# Substitutions in a minibinder against a DUF2285 protein

The target was a DUF2285 domain-containing protein from Sphingomonadaceae, and the binder was a 63-residue miniprotein with two helices.

Target sequence: MRIKMSEVMDVAPGVGTSVTDYDRRHLALYAALLDADAAQTCWREAAATLMHLDPSNEKAEVCWKSHLERARWIVGDGLADAVAMFGSGSASSA

Starting binder: NEKKKIKKELIKMFKKILKKIRSKDLDEEEIIELIMQLRFIIYLLKNLQRKYGLDGFEFFLLL

The two are predicted to dock like this:
């Protein structure tokens, strides 16, 4: 079994901020959040099931929303930056 | 030109991940992780097509 213990920050990197290694480590989470959003899944359910957050905690909504917005930016306006970061991954990130 | 390069790089990333799924003895959790990464690349390709006007027919031929 191979487990990547990636720490999820309370607030995702800001929209418009260059794509980072944090983003590269969380592509699966971003895809899951985008999928849930497209299916109109309640944010409380998405936060609990995909991010393992307590939806009754006020920080949970901020964490979920910031990561969803980050994912949206990366696949949209941040796309060229994302490709540059991820395309060089074999040379730098291994 | 630039948009074509981005598309080619995304397809390269997609194929690389697909190859990892096929070439390794991975458990179910690892495979799901890689599949979700593939889904993220598909979001990138869809948005590239929509935002930058890439040829949708060419995109579907590569899938």
């Amino acid at each position: 079994m191979r487990i990547k213990m990636s720490e999820v920050m309370d607030v995702a990197p800001g929209v418009g901020t260059s794509v980072t290694d944090y983003d590269r480590r969380h592509l699966a989470l971003y895809a899951a959040l985008l999928d849930a959003d497209a299916a109109q899944t309640c944010w409380r359910e998405a936060a609990a099931t995909l991010m393992h957050l307590d939806p009754s905690n006020e920080k949970a909504e901020v964490c979920w929303k910031s990561h969803l917005e980050r994912a949206r930016w990366i696949v949209g306006d941040g796309l060229a930056d994302a490709v540059a970061m991820f395309g060089s991954g074999s040379a730098s990130s291994a | 030109n630039e948009k074509k390069k981005i598309k080619k790089e995304l397809i390269k990333m997609f194929k690389k991940i697909l190859k990892k799924i096929r070439s390794k003895d991975l458990d179910e959790e690892e495979i799901i992780e890689l599949i979700m990464q593939l889904r993220f690349i598909i979001y990138l390709l869809k948005n590239l097509q929509r935002k930058y006007g890439l040829d949708g027919f060419e995109f579907f031929l590569l899938l």

The site was a largely helical, nonpolar surface spanning target Leu27 to Asp35 and Ile74 to Gly87, with Asp35 and Asp77 offering negative charges. The binder's first helix lay against the region around target Val83, while its second bridged the two stretches. All structures and binding outcomes here are computational estimates, and none was measured.

Each variant was built from, and compared with, the best design so far, called the reference.

## 1. Leu10→Pro, Glu33→Pro, Leu44→Met

In the starting binder, Leu10 rested on target Val83, Glu33 grazed Ala28, and Leu44 lay against Val75 and Leu79. The variant underperformed severely in silico and was dropped. It could not be placed reliably on the target. Proline lacks a backbone amide hydrogen, so one in each helix may have disrupted the fold, obscuring any effect of the methionine.

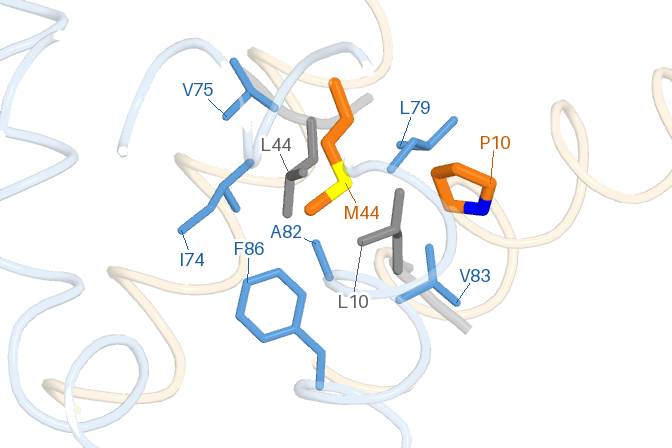
Leu44→Met and Leu10→Pro near target Val75, Leu79 and Val83, with old side chains gray, new ones orange and target residues blue. In every panel, a dashed line is a polar contact in that particular model; the text counts only contacts that most of the models share.

## 2. Gln37→Thr, Asn47→Lys

Binder Gln37 brushed target Leu27 and Ala28, while Asn47 touched Val75 and hydrogen-bonded to its backbone. The pair was predicted to diminish binding sharply, and the reference stayed. No dependable complex emerged. A long, charged lysine may have fitted poorly beside Val75, and threonine is less favorable in a helix than glutamine.

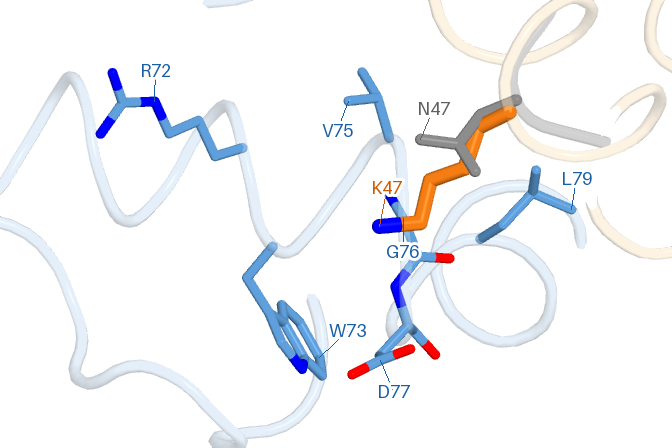
Asn47→Lys laid onto the reference pose, near target Val75, Gly76 and Asp77.

## 3. Glu30→Leu, Leu48→Ile

Binder Glu30 had no consistent partner, whereas Leu48 contacted target Leu79. This variant fell far below the reference in silico and was set aside. Its binding arrangement was unresolved. Isoleucine branches closer to the backbone than leucine and might have disturbed the fit at Leu79, though the new leucine at position 30 could also have contributed.

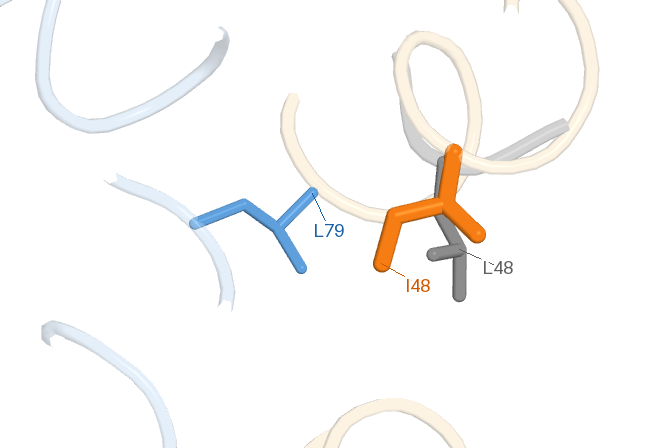
Leu48→Ile superimposed on the reference pose beside target Leu79.

## 4. Ile6→Met, Glu33→His, Asn47→Gly

Binder Ile6 covered target Leu79, Ala80 and Val83, Glu33 just reached Ala28, and Asn47 bonded to the Val75 backbone. Together the substitutions were predicted to boost binding, and all three entered the reference.

Met6 kept Ala80 and Val83 but gave up Leu79. His33 settled against target Lys4 and Ala28 and hydrogen-bonded to the Lys4 backbone. Gly47 lost the hydrogen bond and only skimmed Val75 and Leu79, while binder Leu44 gained Ile74. The histidine's contacts, or a closer approach allowed by glycine, could explain the gain, but neither was tested alone.

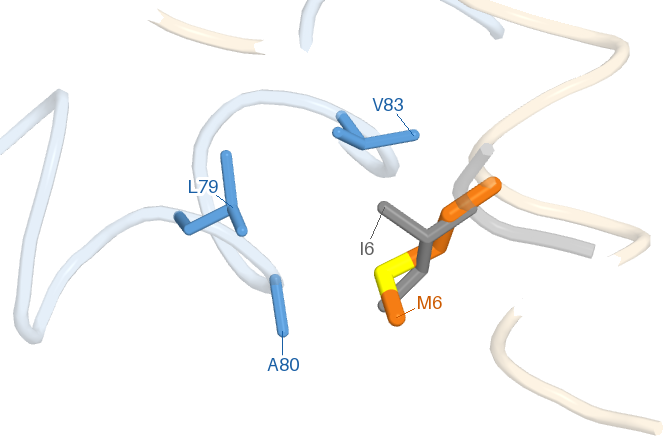
Ile6→Met beside target Leu79, Ala80 and Val83.

## 5. Tyr43→Leu, Leu48→Tyr

Binder Tyr43 lay against target Leu34 and Val75 and hydrogen-bonded to both the backbone and side chain of Asp35. Leu48 met Leu79. Predicted binding dropped steeply, and neither substitution was kept. The variant had no trustworthy placement. Leucine cannot supply tyrosine's side-chain hydrogen bonds, and a ring at position 48 may have crowded Leu79.

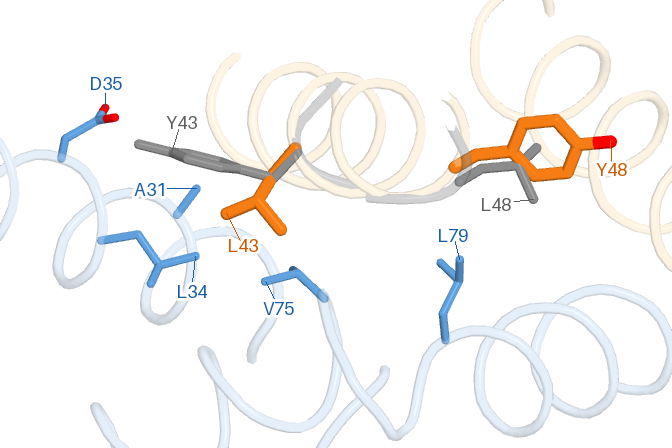
Tyr43→Leu and Leu48→Tyr overlaid on the reference pose, with target Leu34, Asp35, Val75 and Leu79.

## 6. Glu2→Arg, Gln37→Glu

Binder Glu2 made no lasting contact, and Gln37 lightly touched target Leu27 and Ala28. The variant outperformed the reference in silico and replaced it.

Arg2 also stayed off the target, while Glu37 sat more fully against Ala28. Binder Lys51 regained the salt bridge to target Asp77 seen in the starting design, and His33 lost its packing against Lys4. The altered charges may have shifted the binder's seating, but the two contributions could not be separated.

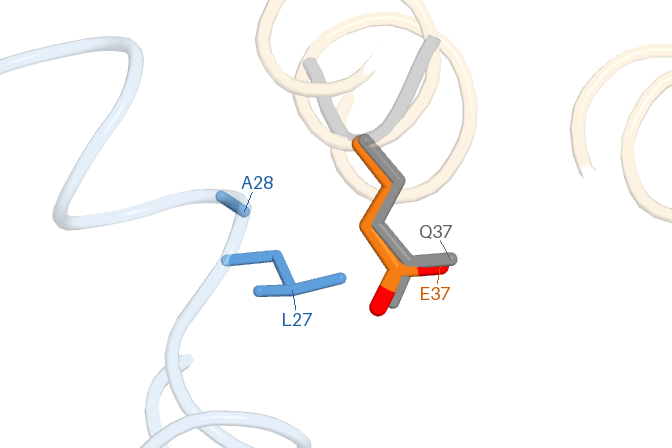
Gln37→Glu beside target Leu27 and Ala28.

## 7. Glu29→Trp, Ile32→Trp, Phe40→Leu

Binder Glu29 skimmed target Arg2 and Lys4, and Ile32 grazed Arg2. Phe40 nestled among Leu27, Tyr30, Ala31, Leu34, Ile74 and Val75. The combination was predicted to diminish binding and was not retained.

Trp29 reached target Met1 and Arg2, and Trp32 covered Ile3, Ala28 and Ala32. Leu40, however, held only Leu27 and Ala31, while binder Met36 lost Ile3 and Glu37 lost Ala28. Added bulk at the edge apparently did not compensate for removing a ring that joined both stretches of the site.

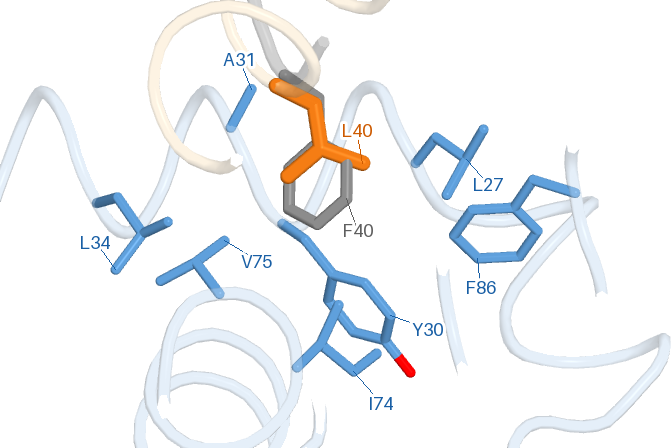
Phe40→Leu among target Leu27, Tyr30, Ala31, Leu34, Ile74 and Val75.

## 8. Leu44→Ala, Leu48→Met, Tyr52→Asn

Binder Leu44 engaged target Ile74, Val75 and Leu79. Leu48 also met Leu79, which Tyr52 only brushed. In silico the variant underperformed by a wide margin, leaving the reference unchanged. No convincing bound arrangement was found. All three substitutions bordered Leu79, and shortening position 44 probably left nonpolar surface uncovered.

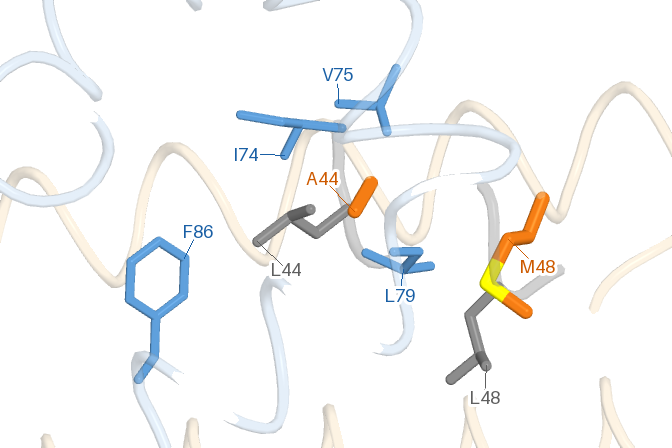
Leu44→Ala and Leu48→Met near target Ile74, Val75 and Leu79.

## 9. Glu29→Leu, Glu37→Gln, Leu44→Phe

Binder Glu29 had marginal contact with target Arg2 and Lys4, Glu37 rested on Ala28, and Leu44 fitted against Ile74, Val75 and Leu79. A large loss of binding was predicted, so the variant was discarded. Its position on the target was uncertain. Glutamine had been accommodated at position 37 earlier, which cast more suspicion on an oversized Phe44 or the lost charge at position 29.

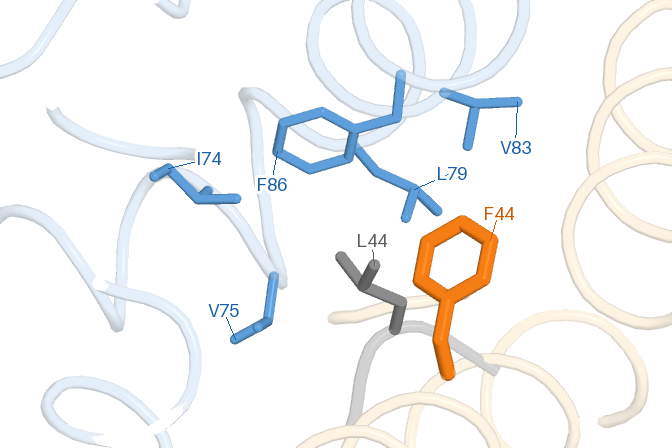
Leu44→Phe placed on the reference pose, near target Ile74, Val75, Leu79 and Phe86.

## 10. Glu29→Arg, Phe40→Tyr, Lys51→Arg

Binder Glu29 lay near target Arg2 and Lys4, Phe40 occupied the nonpolar center, and Lys51 paired with Asp77. These substitutions were predicted to diminish binding greatly, and none was carried forward. There were no reliable contacts to inspect. Tyrosine may have buried an unpartnered hydroxyl, and Arg29 may have been repelled by the target's basic N-terminal segment.

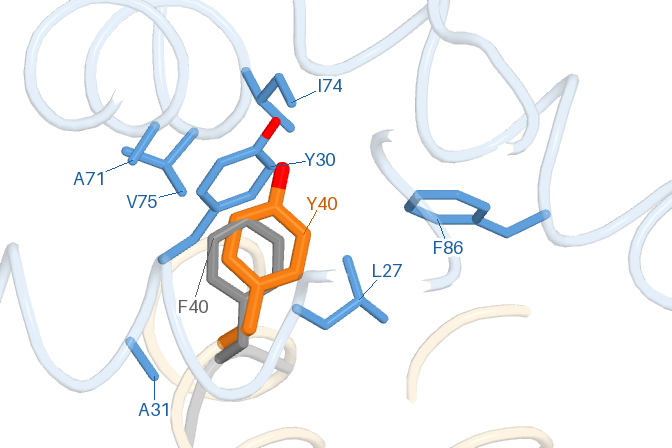
Phe40→Tyr laid onto the reference pose among target Leu27, Tyr30, Ala71 and Ile74.

## 11. Glu28→Tyr, Leu44→Glu

Binder Glu28 had no regular target contact, while Leu44 sat against target Ile74, Val75 and Leu79. The variant underperformed heavily in silico and was rejected. It lacked a well-defined complex, most plausibly because burying a carboxylate among these hydrophobic residues would strip it of water without providing a compensating charge.

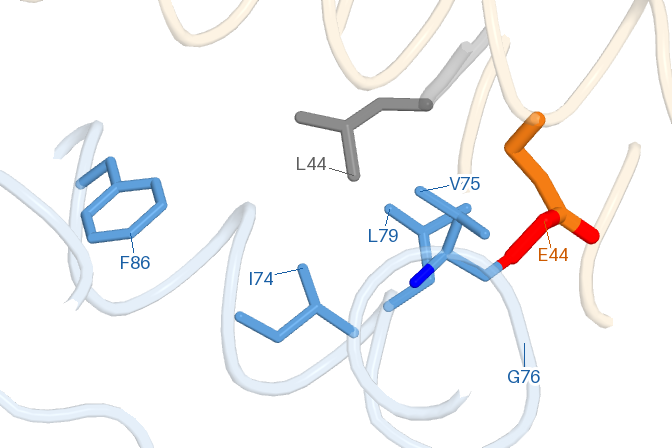
Leu44→Glu beside target Ile74, Val75 and Leu79.

## 12. Glu30→Asn, Glu37→Thr, Tyr43→Asn

Binder Glu30 grazed target Lys4, and Glu37 contacted Ala28. Tyr43 spread across Ala31, Leu34, Asp35 and Val75, hydrogen-bonding to Asp35. Computed binding was much poorer, and the reference stood. The binder's placement was again doubtful. Although asparagine can form hydrogen bonds, it was probably too short to reproduce tyrosine's reach and packing.

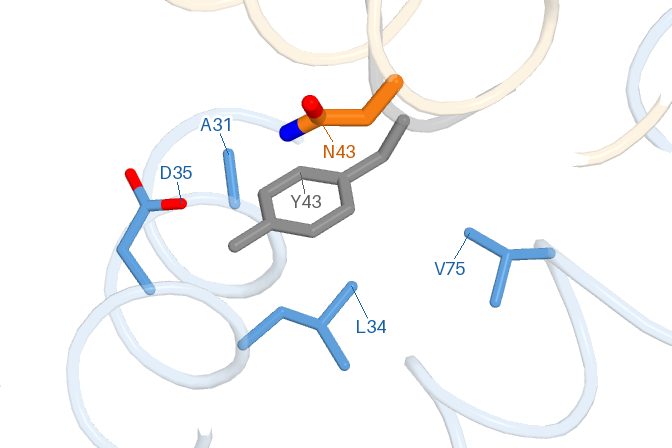
Tyr43→Asn near target Ala31, Leu34, Asp35 and Val75.

## 13. His33→Trp, Arg39→Asn

Binder His33 hydrogen-bonded to the target Lys4 backbone and touched Ala28, while Arg39 formed a salt bridge with Asp35. The pair underperformed in silico and was not adopted.

Trp33 lay against Ile3 and Ala28 without the backbone bond. Asn39 touched Ala31 and made a neutral hydrogen bond to Asp35, and binder Met36 lost Ile3. Giving up either the backbone bond or the charge pairing could account for the decline.

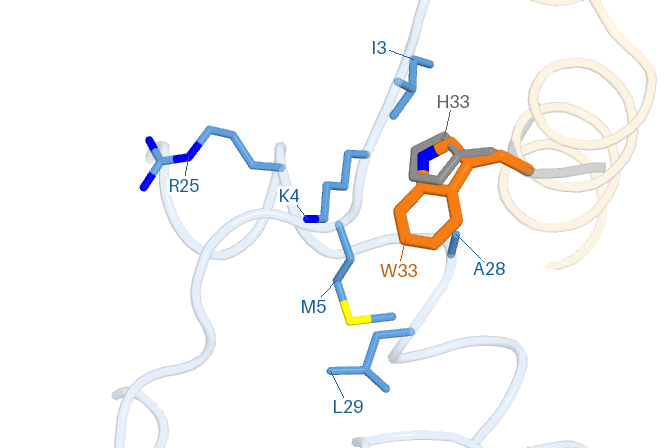
His33→Trp near target Ile3, Lys4 and Ala28.

## 14. Asn1→Ser, Leu18→Lys, Leu38→Gln

Binder Asn1 at the N-terminus, Leu18 in the first helix and Leu38 in the second all lacked steady target contacts. The variant was predicted to boost binding and became the reference.

The new residues likewise stayed clear of the target, but binder Arg39 gained packing against target Ala31 and Asp35. Replacing two leucines with polar residues may have subtly adjusted the helices. The contacts offered no direct explanation.

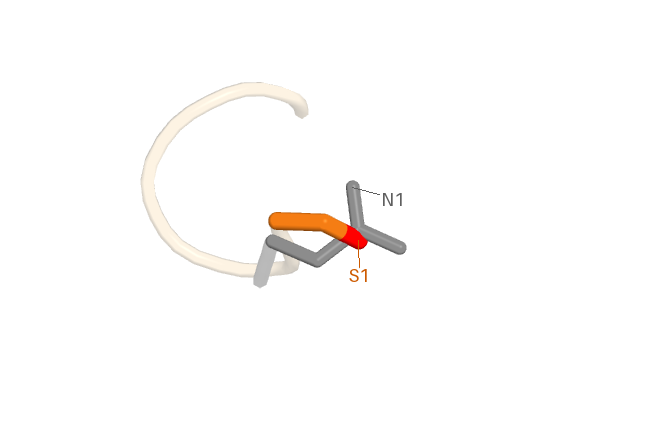
Asn1→Ser, with no target residue close enough to be drawn.

## 15. Met6→Trp, Leu44→Gln, Lys51→Arg

Binder Met6 touched target Ala80 and Val83, Leu44 now reached Phe86 as well as Ile74, Val75 and Leu79, and Lys51 paired with Asp77. Modelled binding deteriorated markedly, and the substitutions were abandoned. No credible pose resulted. A polar amide probably suited the patch at position 44 poorly, although the bulky Trp6 or the arginine may have shared responsibility.

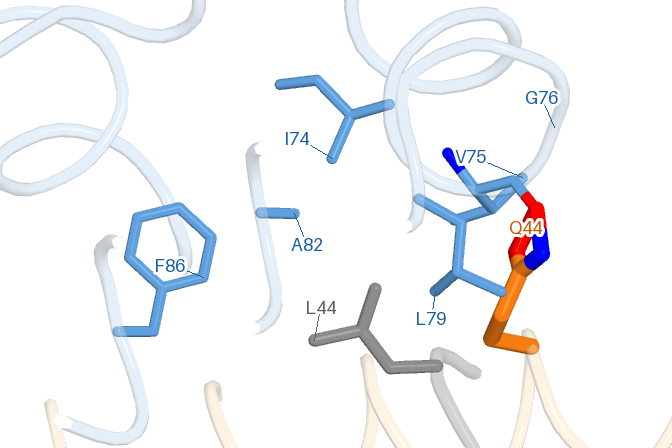
Leu44→Gln among target Ile74, Val75, Leu79 and Phe86.

## 16. Met13→Ile, Ile32→Leu, Glu37→Lys

Binder Met13 rested on target Phe86, Ile32 on Met1 and Glu37 on Ala28. Predicted binding was essentially unchanged, so the reference was retained. Ile13 preserved the Phe86 contact, while Leu32 only brushed Arg2 and Lys37 skimmed Leu27 and Ala28. These positions appeared fairly tolerant, even of a charge reversal at 37.

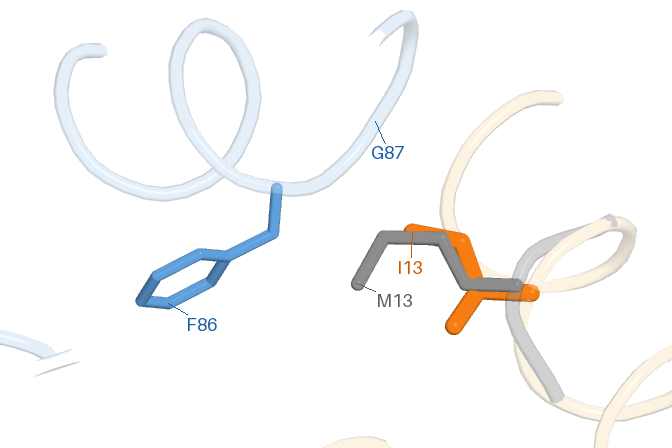
Met13→Ile beside target Phe86 and Gly87.

## 17. Phe40→Tyr, Tyr43→Phe, Leu44→Val

Binder Phe40 bridged the two target stretches, Tyr43 hydrogen-bonded to Asp35, and Leu44 covered the patch around Leu79. The variant underperformed drastically in silico and was dropped. It could not be docked with confidence. Each substitution was chemically modest, but together they likely put a hydroxyl in nonpolar surroundings, removed one that had a partner, and shortened a well-fitted side chain.

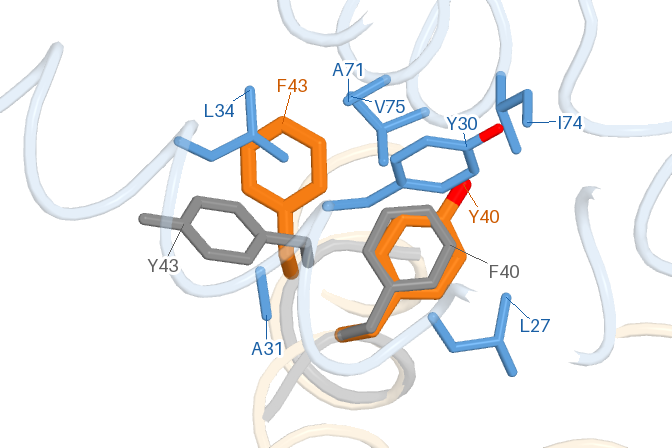
Phe40→Tyr and Tyr43→Phe overlaid on the reference pose, near target Tyr30, Ala31, Leu34 and Val75.

## 18. Lys3→Pro, Lys46→Glu, Leu61→Lys

Binder Lys3 near the start of the first helix, Lys46 in the second and Leu61 in the tail had no persistent target partners. This variant outperformed the reference in silico, and all three substitutions were kept.

None of the new residues engaged the target steadily. Binder Met36 lost target Ile3, and the Lys51 salt bridge to Asp77 disappeared, so the contacts did not explain the improvement. Proline is generally better tolerated in a helix's first turn than in its middle, which may distinguish this variant from the first.

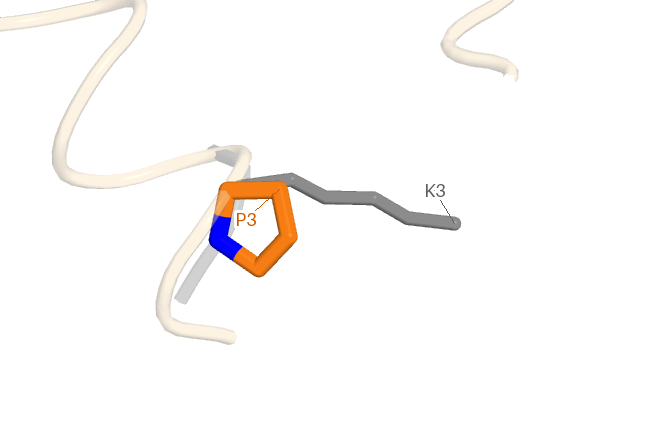
Lys3→Pro, with no target residue within drawing distance.

## The final design

Variant 18 was the best overall. It far outperformed the starting binder in silico, with a confidently predicted interface, and carried the substitutions of variants 4, 6, 14 and 18.

Final binder: SRPKKMKKELIKMFKKIKKKIRSKDLDEEEIIHLIMEQRFIIYLLEGLQRKYGLDGFEFFKLL

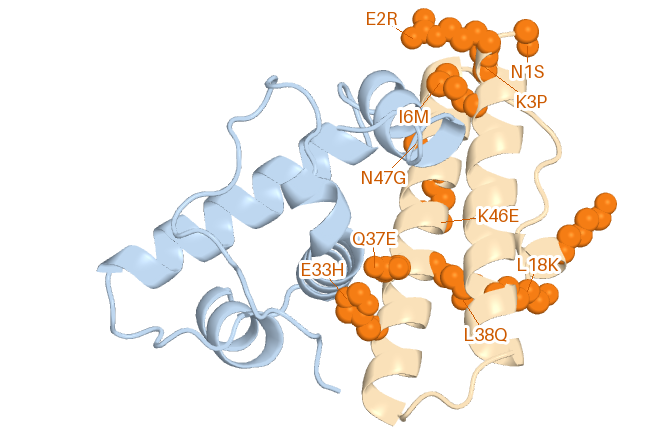
The final complex, with the target pale blue, the binder pale orange and side chains that differ from the start shown as orange spheres.

## What the predictions favored

The predictions favored a hydrophobic ridge on the binder's second helix. Phe40 spanned target Leu27, Tyr30, Ala31, Leu34, Ile74 and Val75, Leu44 covered Ile74, Val75 and Leu79, and Met36 and Leu48 extended the ridge at either end. Beside it, target Asp35 was best served by the hydroxyl of Tyr43 and the positive charge of Arg39. Every variant altering binder position 39, 40, 43, 44 or 48 underperformed, although always alongside other substitutions.

On the first helix, the favored design placed nonpolar side chains at 6, 10 and 13 against target Ala80, Val83 and Phe86, with Glu9 bonding to the Ser88 backbone. Binder Glu29 paired with target Arg2, and His33 lay against Lys4 and Ala28. Glycine was accommodated at 47, the Lys51 salt bridge appeared dispensable, and polar replacements for leucines away from the interface accompanied two predicted gains.

The predictions argued against prolines well inside the helices, a smaller or hydroxylated side chain at 40, loss of the tyrosine at 43, and polar, shorter or bulkier residues at 44. They favored preserving this central fit while varying the rim and the positions away from the target.